Design review of a minibinder against a Bacteroidales RNA-binding protein

The binder covered a surface of loops and strands on an RNA-binding protein from Bacteroidales. This patch was rich in lysine and arginine, with polar and a few hydrophobic side chains among them. The starting design, 93 residues long, met it mainly through its second and fourth helices.

Target sequence: MRPIRVFLLKGKESMIDHVKSIQELGCAYWKKARNKNLNVGDICYLYLIGKGHYQVRYRLEVVDTSCVRLDSSCWITPFIADNDCYKLIPTYSMYDGNELSLDTLESIGINRHTQFKELDEKQEEYLSRFFN

Starting binder: GKIFLSEEQKQALGELLVEVAKLPDDKKDDAQANLVVKYLKKGVPLAVVKQVIRDNKGKLEDDVVEEYIMVVEIYKEEKGISDEEEEEEAAQQ

A model of the two together, with the target as the first chain:
Amino acid sequence: MRPIRVFLLKGKESMIDHVKSIQELGCAYWKKARNKNLNVGDICYLYLIGKGHYQVRYRLEVVDTSCVRLDSSCWITPFIADNDCYKLIPTYSMYDGNELSLDTLESIGINRHTQFKELDEKQEEYLSRFFN
Amino acid sequence: GKIFLSEEQKQALGELLVEVAKLPDDKKDDAQANLVVKYLKKGVPLAVVKQVIRDNKGKLEDDVVEEYIMVVEIYKEEKGISDEEEEEEAAQQ
Repeated sequence: MRPIRVFLLKGKESMIDHVKSIQELGCAYWKKARNKNLNVGDICYLYLIGKGHYQVRYRLEVVDTSCVRLDSSCWITPFIADNDCYKLIPTYSMYDGNELSLDTLESIGINRHTQFKELDEKQEEYLSRFFN
Repeated sequence: GKIFLSEEQKQALGELLVEVAKLPDDKKDDAQANLVVKYLKKGVPLAVVKQVIRDNKGKLEDDVVEEYIMVVEIYKEEKGISDEEEEEEAAQQ
């Protein structure tokens, strides 16, 4: 039995329209990284860069750890096929406020420049208040 | 203002990139991001930092190179630096 872990992910809307992917496909796809192994049930808070966001917008759950990404229609840059992606689904509606900026994340100990970070219990508790 | 790195300073940055990549995983992500951003904040052109990262590809695993490059790209977008601005900075080298 493995504990559920919670992460922050950052996505560039100028590369992939993640909002479109989540709204139209019901999910987001995420490429693997060798030192960031997600499990089914892990939670990912998605910070969106650009396109008028600059906020954490989604709380996602990992539902598949090895799938073909099917979000080619959502790519802004040329699509890169990948048959071994994570699949993430929203657990709540999009957060549409302005309280989850990088300044806020930094104030709770999240480095503003990292793309991926496992969150501690206090950080997760803080973010969870904005998703219901 | 832009900061021109000497060849010796580029070599030093490359050595730091390699050293930081060897840190334990719980420290490595922050240290990698902080190192790259330190040079960008000093005014080193994005293209120069990217080139030093790529020049060390033989000593860095491909995933690590990609992680470092993504730090530069996130910084670029946070600061509103356009592709044209990045190209202009590179041309001054």

Nothing here was measured in an experiment, and all structures and effects on binding were computed predictions. Each round changed the parent, meaning the best design up to that point, and was judged against it.

1. Following the changes of alanine 12 to glutamate and lysine 41 to glutamate, the complex was predicted to be about equally stable. Binder position 12, in helix 1, had no lasting contact with the target in either form. Lys41, in helix 2, had only grazed the target's His113, and Glu41 lost that touch. Both positions seemed too peripheral for the added negative charge to matter, and the parent was kept.

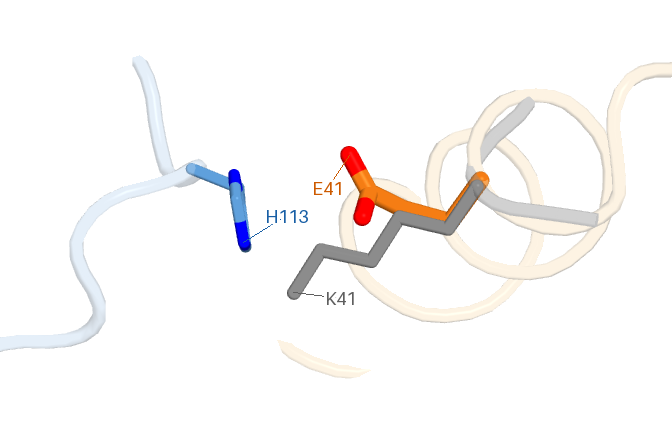
Lysine 41 to glutamate near the target's His113, with the old side chain gray, the new one orange and the target residue blue. Here and below, any dashes link polar atoms that lie close in one sampled model; the description keeps to bonds found in a majority of the models.

2. When glutamate 61 to tryptophan was introduced, the prediction was tighter binding. This binder loop residue gave up a salt bridge with the target's Arg34 and packed against it instead, as a broad aromatic ring can. In binder helix 4, Ile74 and Tyr75 gained packing on the target's His113, and Glu78 gained a hydrogen bond to it. The benefit may therefore have come from the binder's overall seating as much as from the ring. This variant became the parent.

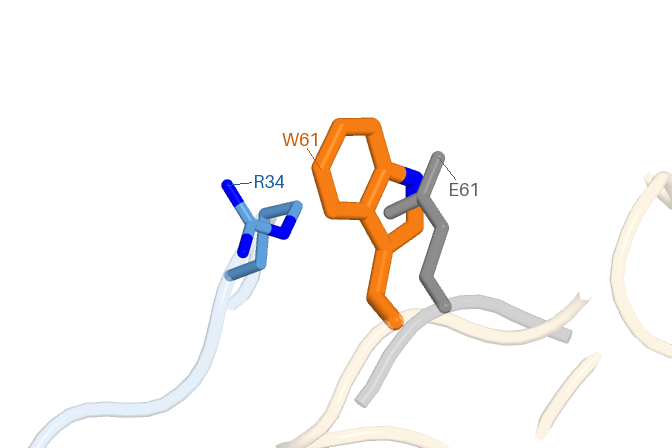
Glutamate 61 to tryptophan, with the target's Arg34.

3. Modelling valine 37 to leucine suggested much poorer binding. Val37, in binder helix 2, had rested on the target's His113, whereas leucine found no steady partner. The binder's Asp29 lost its salt bridge to target Lys36, and its Asp30 lost its links to target Thr114 and Lys117. New hydrogen bonds to the target's Asn111 and Asn35 did not compensate. The longer side chain probably fitted badly and displaced the helix, and valine was retained.

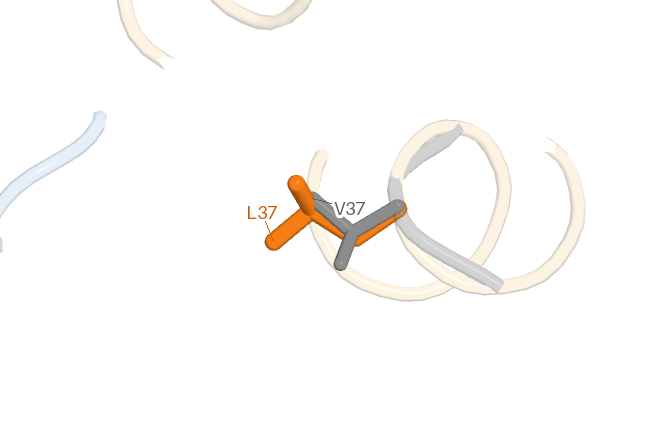
Valine 37 to leucine, with the old binder laid onto the new pose and no target residue near enough to draw.

4. What methionine 70 to phenylalanine and glutamate 78 to aspartate did to predicted binding was strengthen it. In binder helix 4, Met70 had packed only on the target's Gln115, while Phe70 also reached its Lys10, Lys12 and Ile49. Binder Asp78 kept the salt bridge to target Arg112 and the hydrogen bond to His113, and added packing on target Leu102. A ring plausibly suited the isoleucine and the hydrocarbon stems of the lysines, but the two changes were not separated. Both were carried forward.

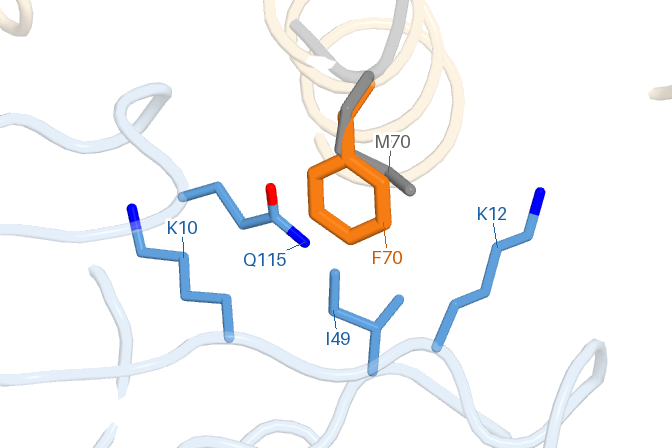
Methionine 70 to phenylalanine, with the target's Lys10, Lys12, Ile49 and Gln115.

5. Against the target, the variant with asparagine 34 to tyrosine and glutamate 77 to methionine was predicted to perform worse than the parent. The binder's Asn34, in helix 2, had hydrogen-bonded to target Asn111, and tyrosine made no lasting contact. In helix 4, Met77 packed on the target's Ile49 and Tyr54 but lacked glutamate's salt bridge to Lys12 and hydrogen bond to Tyr54. The polar losses at either position could have been responsible, and neither change was kept.

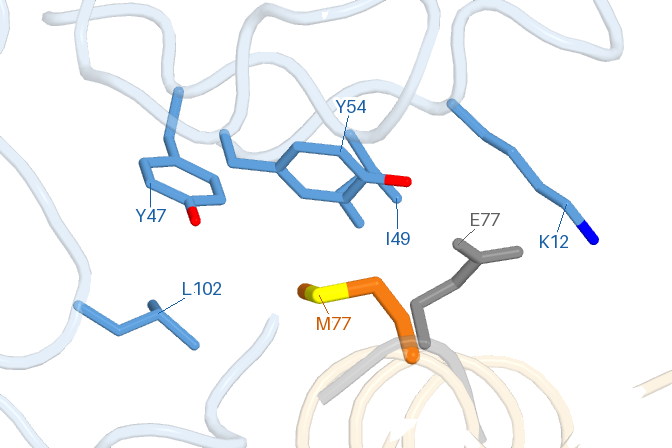
Glutamate 77 to methionine, with the target's Lys12, Tyr47, Ile49, Tyr54 and Leu102.

6. Following the change of aspartate 30 to lysine, the modelled complex was far less stable. Asp30, in binder helix 2, had formed a hydrogen bond with the target's Thr114 and a salt bridge with its Lys117. The variant could not be placed reliably, so its contacts were unknown. A long, positive side chain probably could not stand in for a short acid at this basic site. The parent stayed.

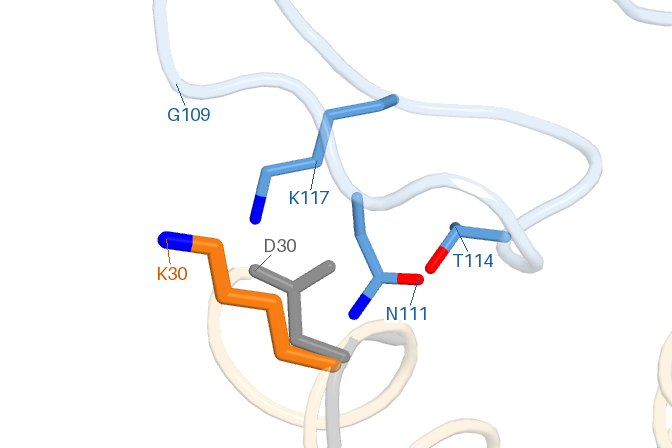
Aspartate 30 to lysine, laid onto the earlier design's pose, with the target's Asn111, Thr114 and Lys117.

7. When tyrosine 75 to leucine and aspartate 78 to glutamine were introduced, predicted binding was much looser. Both helix 4 residues had engaged the target's His113, Tyr75 by packing and Asp78 by a hydrogen bond. Asp78 had also paired with target Arg112 and lain against Leu102. No dependable arrangement emerged for the variant, perhaps through loss of the ring, the charge or both, and it was dropped.

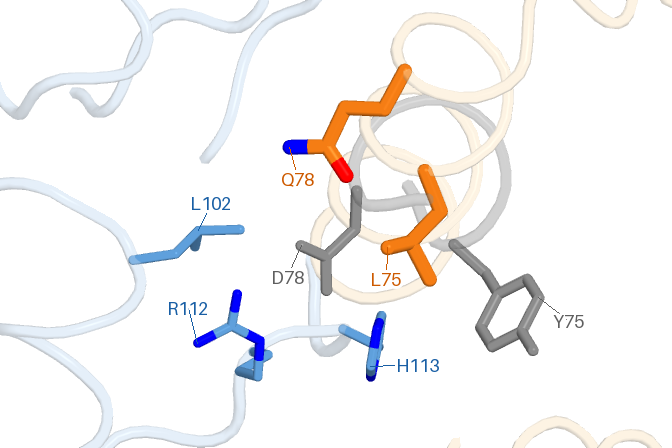
Tyrosine 75 to leucine and aspartate 78 to glutamine, overlaid on the earlier pose, with the target's Leu102, Arg112 and His113.

8. Modelling glutamate 67 to asparagine suggested essentially unchanged binding. Glu67, in binder helix 4, had only brushed the target's Asn35 and Lys36, and asparagine made similarly faint contact with its Gln115. The binder's Asp29 also stopped packing on target Thr114. The charge at position 67 apparently contributed little, and the parent was retained.

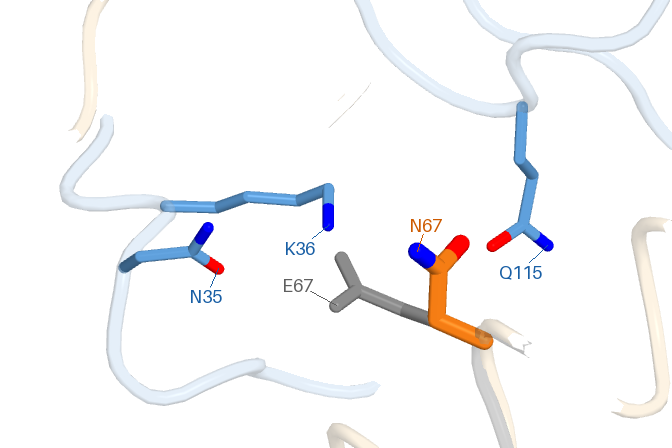
Glutamate 67 to asparagine, with the target's Asn35, Lys36 and Gln115.

9. What aspartate 30 to glutamate and aspartate 78 to proline did to computed binding was weaken it greatly. The binder's Asp30 had held target Thr114 and Lys117, and its Asp78 had held target Leu102, Arg112 and His113. The variant's placement was uncertain. Glutamate kept the charge but lengthened the reach, while proline removed an acid and may have distorted helix 4. The blame could not be divided, and both were discarded.

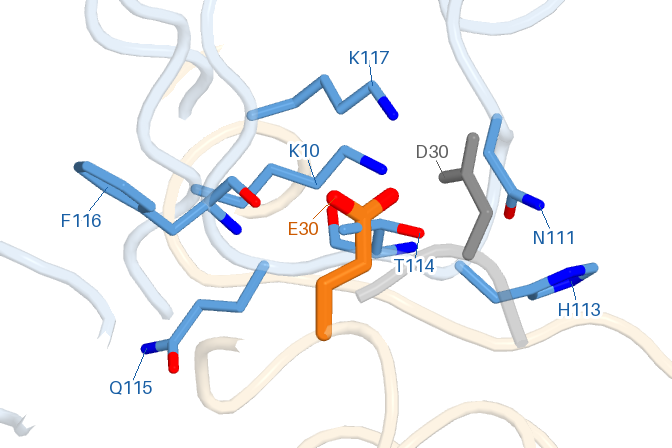
Aspartate 30 to glutamate, overlaid on the earlier pose, with target residues including Asn111, Thr114 and Lys117.

10. Against the target, the variant with tryptophan 61 to glutamate and aspartate 78 to glutamate was predicted to do worse than the parent. These changes restored starting residues while leaving Phe70 in place. Binder Glu61 regained its salt bridge with target Arg34, and Glu78 kept the polar links to target Arg112 and His113 but lost the packing on Leu102. The binder's Lys28 came near the like-charged Arg34, and its Asp30 let go of target Thr114 and Lys117. These shifts may have outweighed the regained bridge, and the parent stood.

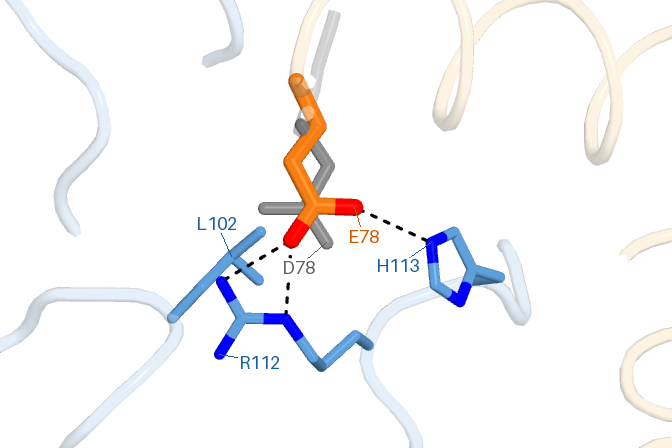
Aspartate 78 to glutamate, with the target's Leu102, Arg112 and His113.

11. Following the changes of valine 37 to leucine and isoleucine 74 to glutamine, the complex was predicted to be far less stable. The binder's Val37 and Ile74 had packed on target His113 from helices 2 and 4, with Ile74 also against target Gln115. The variant found no trustworthy position on the target. Leucine had already been very damaging alone, so the cost of making position 74 polar remained unknown. Neither change was kept.

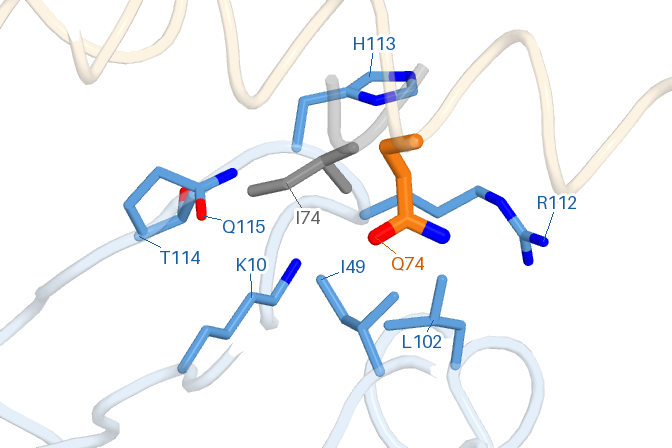
Isoleucine 74 to glutamine, with target residues including Ile49, His113 and Gln115.

12. When glutamate 67 to glutamine and valine 71 to alanine were introduced, modelled binding was tighter. Where Glu67 had hardly met the target, Gln67 hydrogen-bonded to the backbone of target His113 and Gln115 and packed on Thr114. Glutamine's amide can donate hydrogen bonds, unlike a carboxylate, and reaches farther than asparagine's, which may explain the contrast with round 8. Binder position 71, also in helix 4, only skimmed His113 before and after, though alanine may have made room. The binder's Phe70 traded target Lys12 for His113 and Thr114, while its Asp29 lost packing on Thr114 and its Asp63 lost a hydrogen bond to the target's Arg34 backbone. Neither change was tested alone, and both entered the parent.

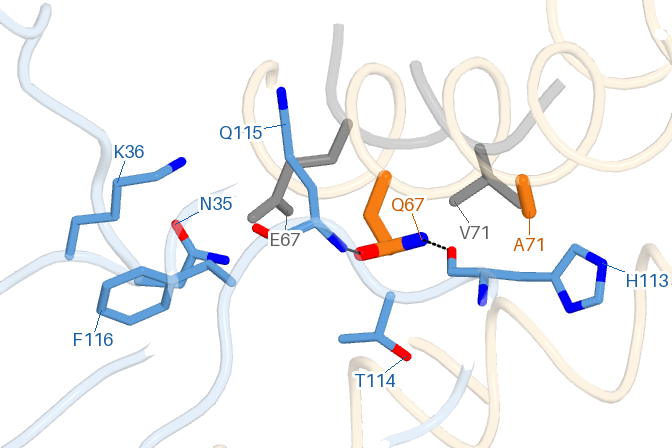
Glutamate 67 to glutamine and valine 71 to alanine, with target residues including His113, Thr114 and Gln115.

13. Modelling aspartate 30 to tyrosine suggested far poorer binding. The ring packed on the target's Asn111 but gave up aspartate's hydrogen bond to Thr114. Hydrogen bonds from binder Asp29 to target Asn35 and from binder Asn34 to target Asn111 also vanished, although binder Glu66 gained a salt bridge with target Lys36. As with lysine, a larger side chain without the acid seemed to unsettle helix 2. Aspartate stayed.

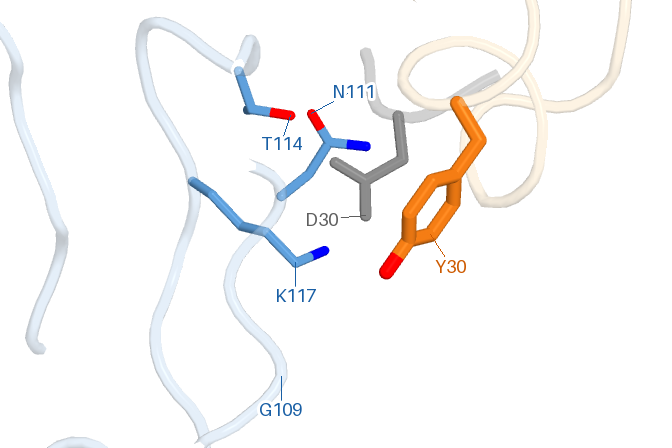
Aspartate 30 to tyrosine, with the target's Gly109, Asn111, Thr114 and Lys117.

14. What phenylalanine 70 to threonine and aspartate 78 to asparagine did to predicted binding was weaken it sharply. Binder Phe70 had spanned the target's Lys10, Ile49, His113, Thr114 and Gln115, and the small threonine reached only Gln115. Neutral Asn78 lost the salt bridge to target Arg112, leaving glancing contacts, and binder Glu66 switched from target Lys31 to Lys36. Lost packing and lost charge were both plausible causes, and the parent was kept.

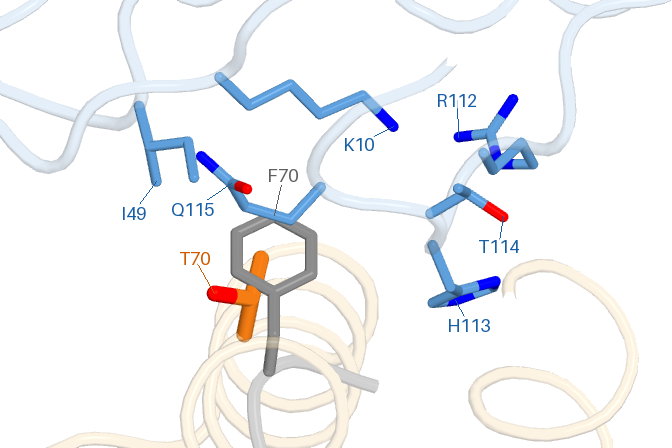
Phenylalanine 70 to threonine, with target residues including Lys10, Ile49, His113, Thr114 and Gln115.

15. Against the target, the variant with aspartate 30 to arginine and aspartate 63 to glycine was predicted to perform far worse than the parent. Binder Asp30 had bonded to target Thr114, while Asp63, in helix 4, had packed on the target's Ala33 and paired with its Arg34. The new complex was too uncertain to read. Arginine probably shared lysine's problem at position 30, and glycine may have added to it by removing a salt bridge and loosening the helix. Both were dropped.

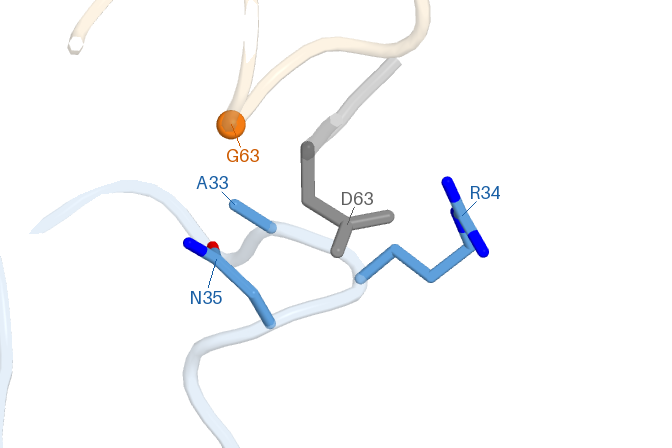
Aspartate 63 to glycine, with the target's Ala33, Arg34 and Asn35.

16. Following the change of tryptophan 61 to aspartate, the computed complex was about as stable as before. Aspartate kept the binder loop packed on the target's Arg34 and added a salt bridge to it. Binder Asp29 also paired with target Lys36, and binder Asp30 packed on target Asn111. A short acid thus appeared to serve as well as the ring in this background, but the parent kept Trp61.

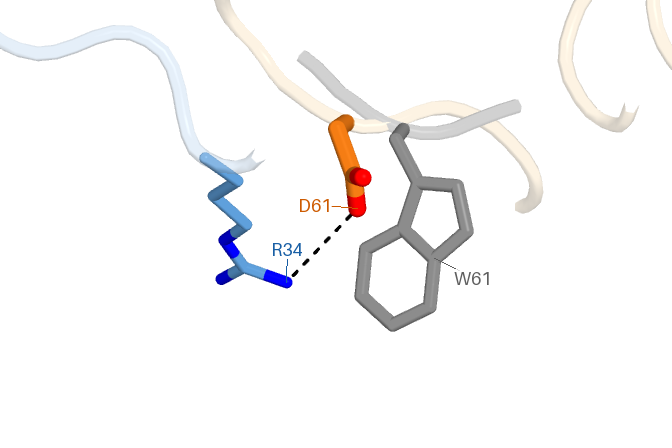
Tryptophan 61 to aspartate, with the target's Arg34.

17. When valine 37 to lysine and aspartate 63 to threonine were introduced, the prediction was much looser binding. The changes removed the valine that had packed on target His113 and the acid that had met target Ala33 and Arg34, and no reliable binding geometry was found. Lysine, like leucine, may have been too long for position 37, and both changes made the binder less negative against a basic surface. Neither was adopted.

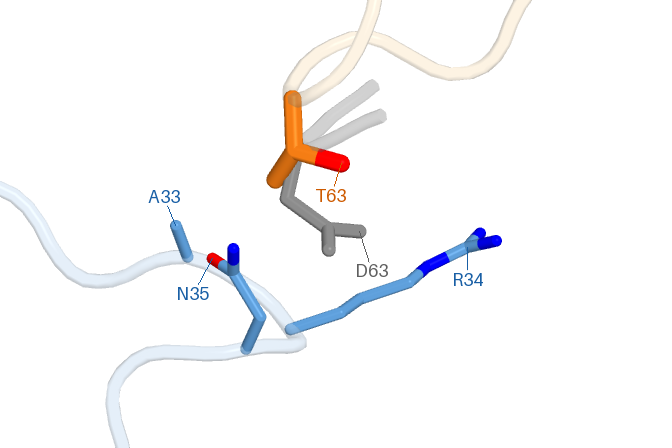
Aspartate 63 to threonine, with the target's Ala33, Arg34 and Asn35.

The best design came from round 12. It carried glutamate 61 to tryptophan, glutamate 67 to glutamine, methionine 70 to phenylalanine, valine 71 to alanine and glutamate 78 to aspartate. Its interface was modelled with confidence, and it was predicted to bind far better than the start.

Final binder: GKIFLSEEQKQALGELLVEVAKLPDDKKDDAQANLVVKYLKKGVPLAVVKQVIRDNKGKLWDDVVEQYIFAVEIYKEDKGISDEEEEEEAAQQ

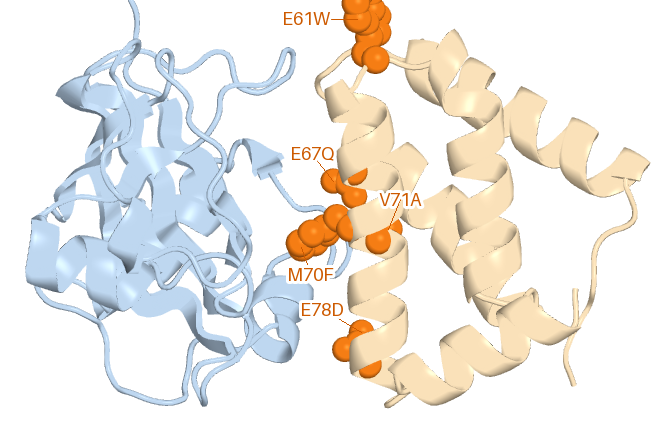
The whole final complex, with the target pale blue, the binder pale orange and the side chains that differ from the start as orange spheres.

The predictions favored a binder that packed closely around the target's loop from Asn111 to Gln115. That meant a compact valine at binder position 37 and isoleucine at 74 against target His113, an aromatic ring at 70 reaching toward target Lys10 and Ile49, and glutamine at 67 bonding to the loop's backbone, accompanied by alanine at 71. Around this core they favored acids: aspartate at 30 for target Thr114, at 78 for target Arg112 and at 63 for target Arg34. Binder Asn34 bonded to target Asn111, and binder Glu66 and Glu73, never varied, paired with target Lys31 and Lys12. Position 61 accepted tryptophan or aspartate, while designs with glutamate there fared less well.

The clearest things to avoid were a longer side chain at 37 and a positive or bulky one at 30, since single changes at each caused large predicted losses. Removing the acid at 63 or 78, the ring at 70 or 75, or the polar contacts at 34 and 77 was also disfavored, though that evidence came only from paired changes.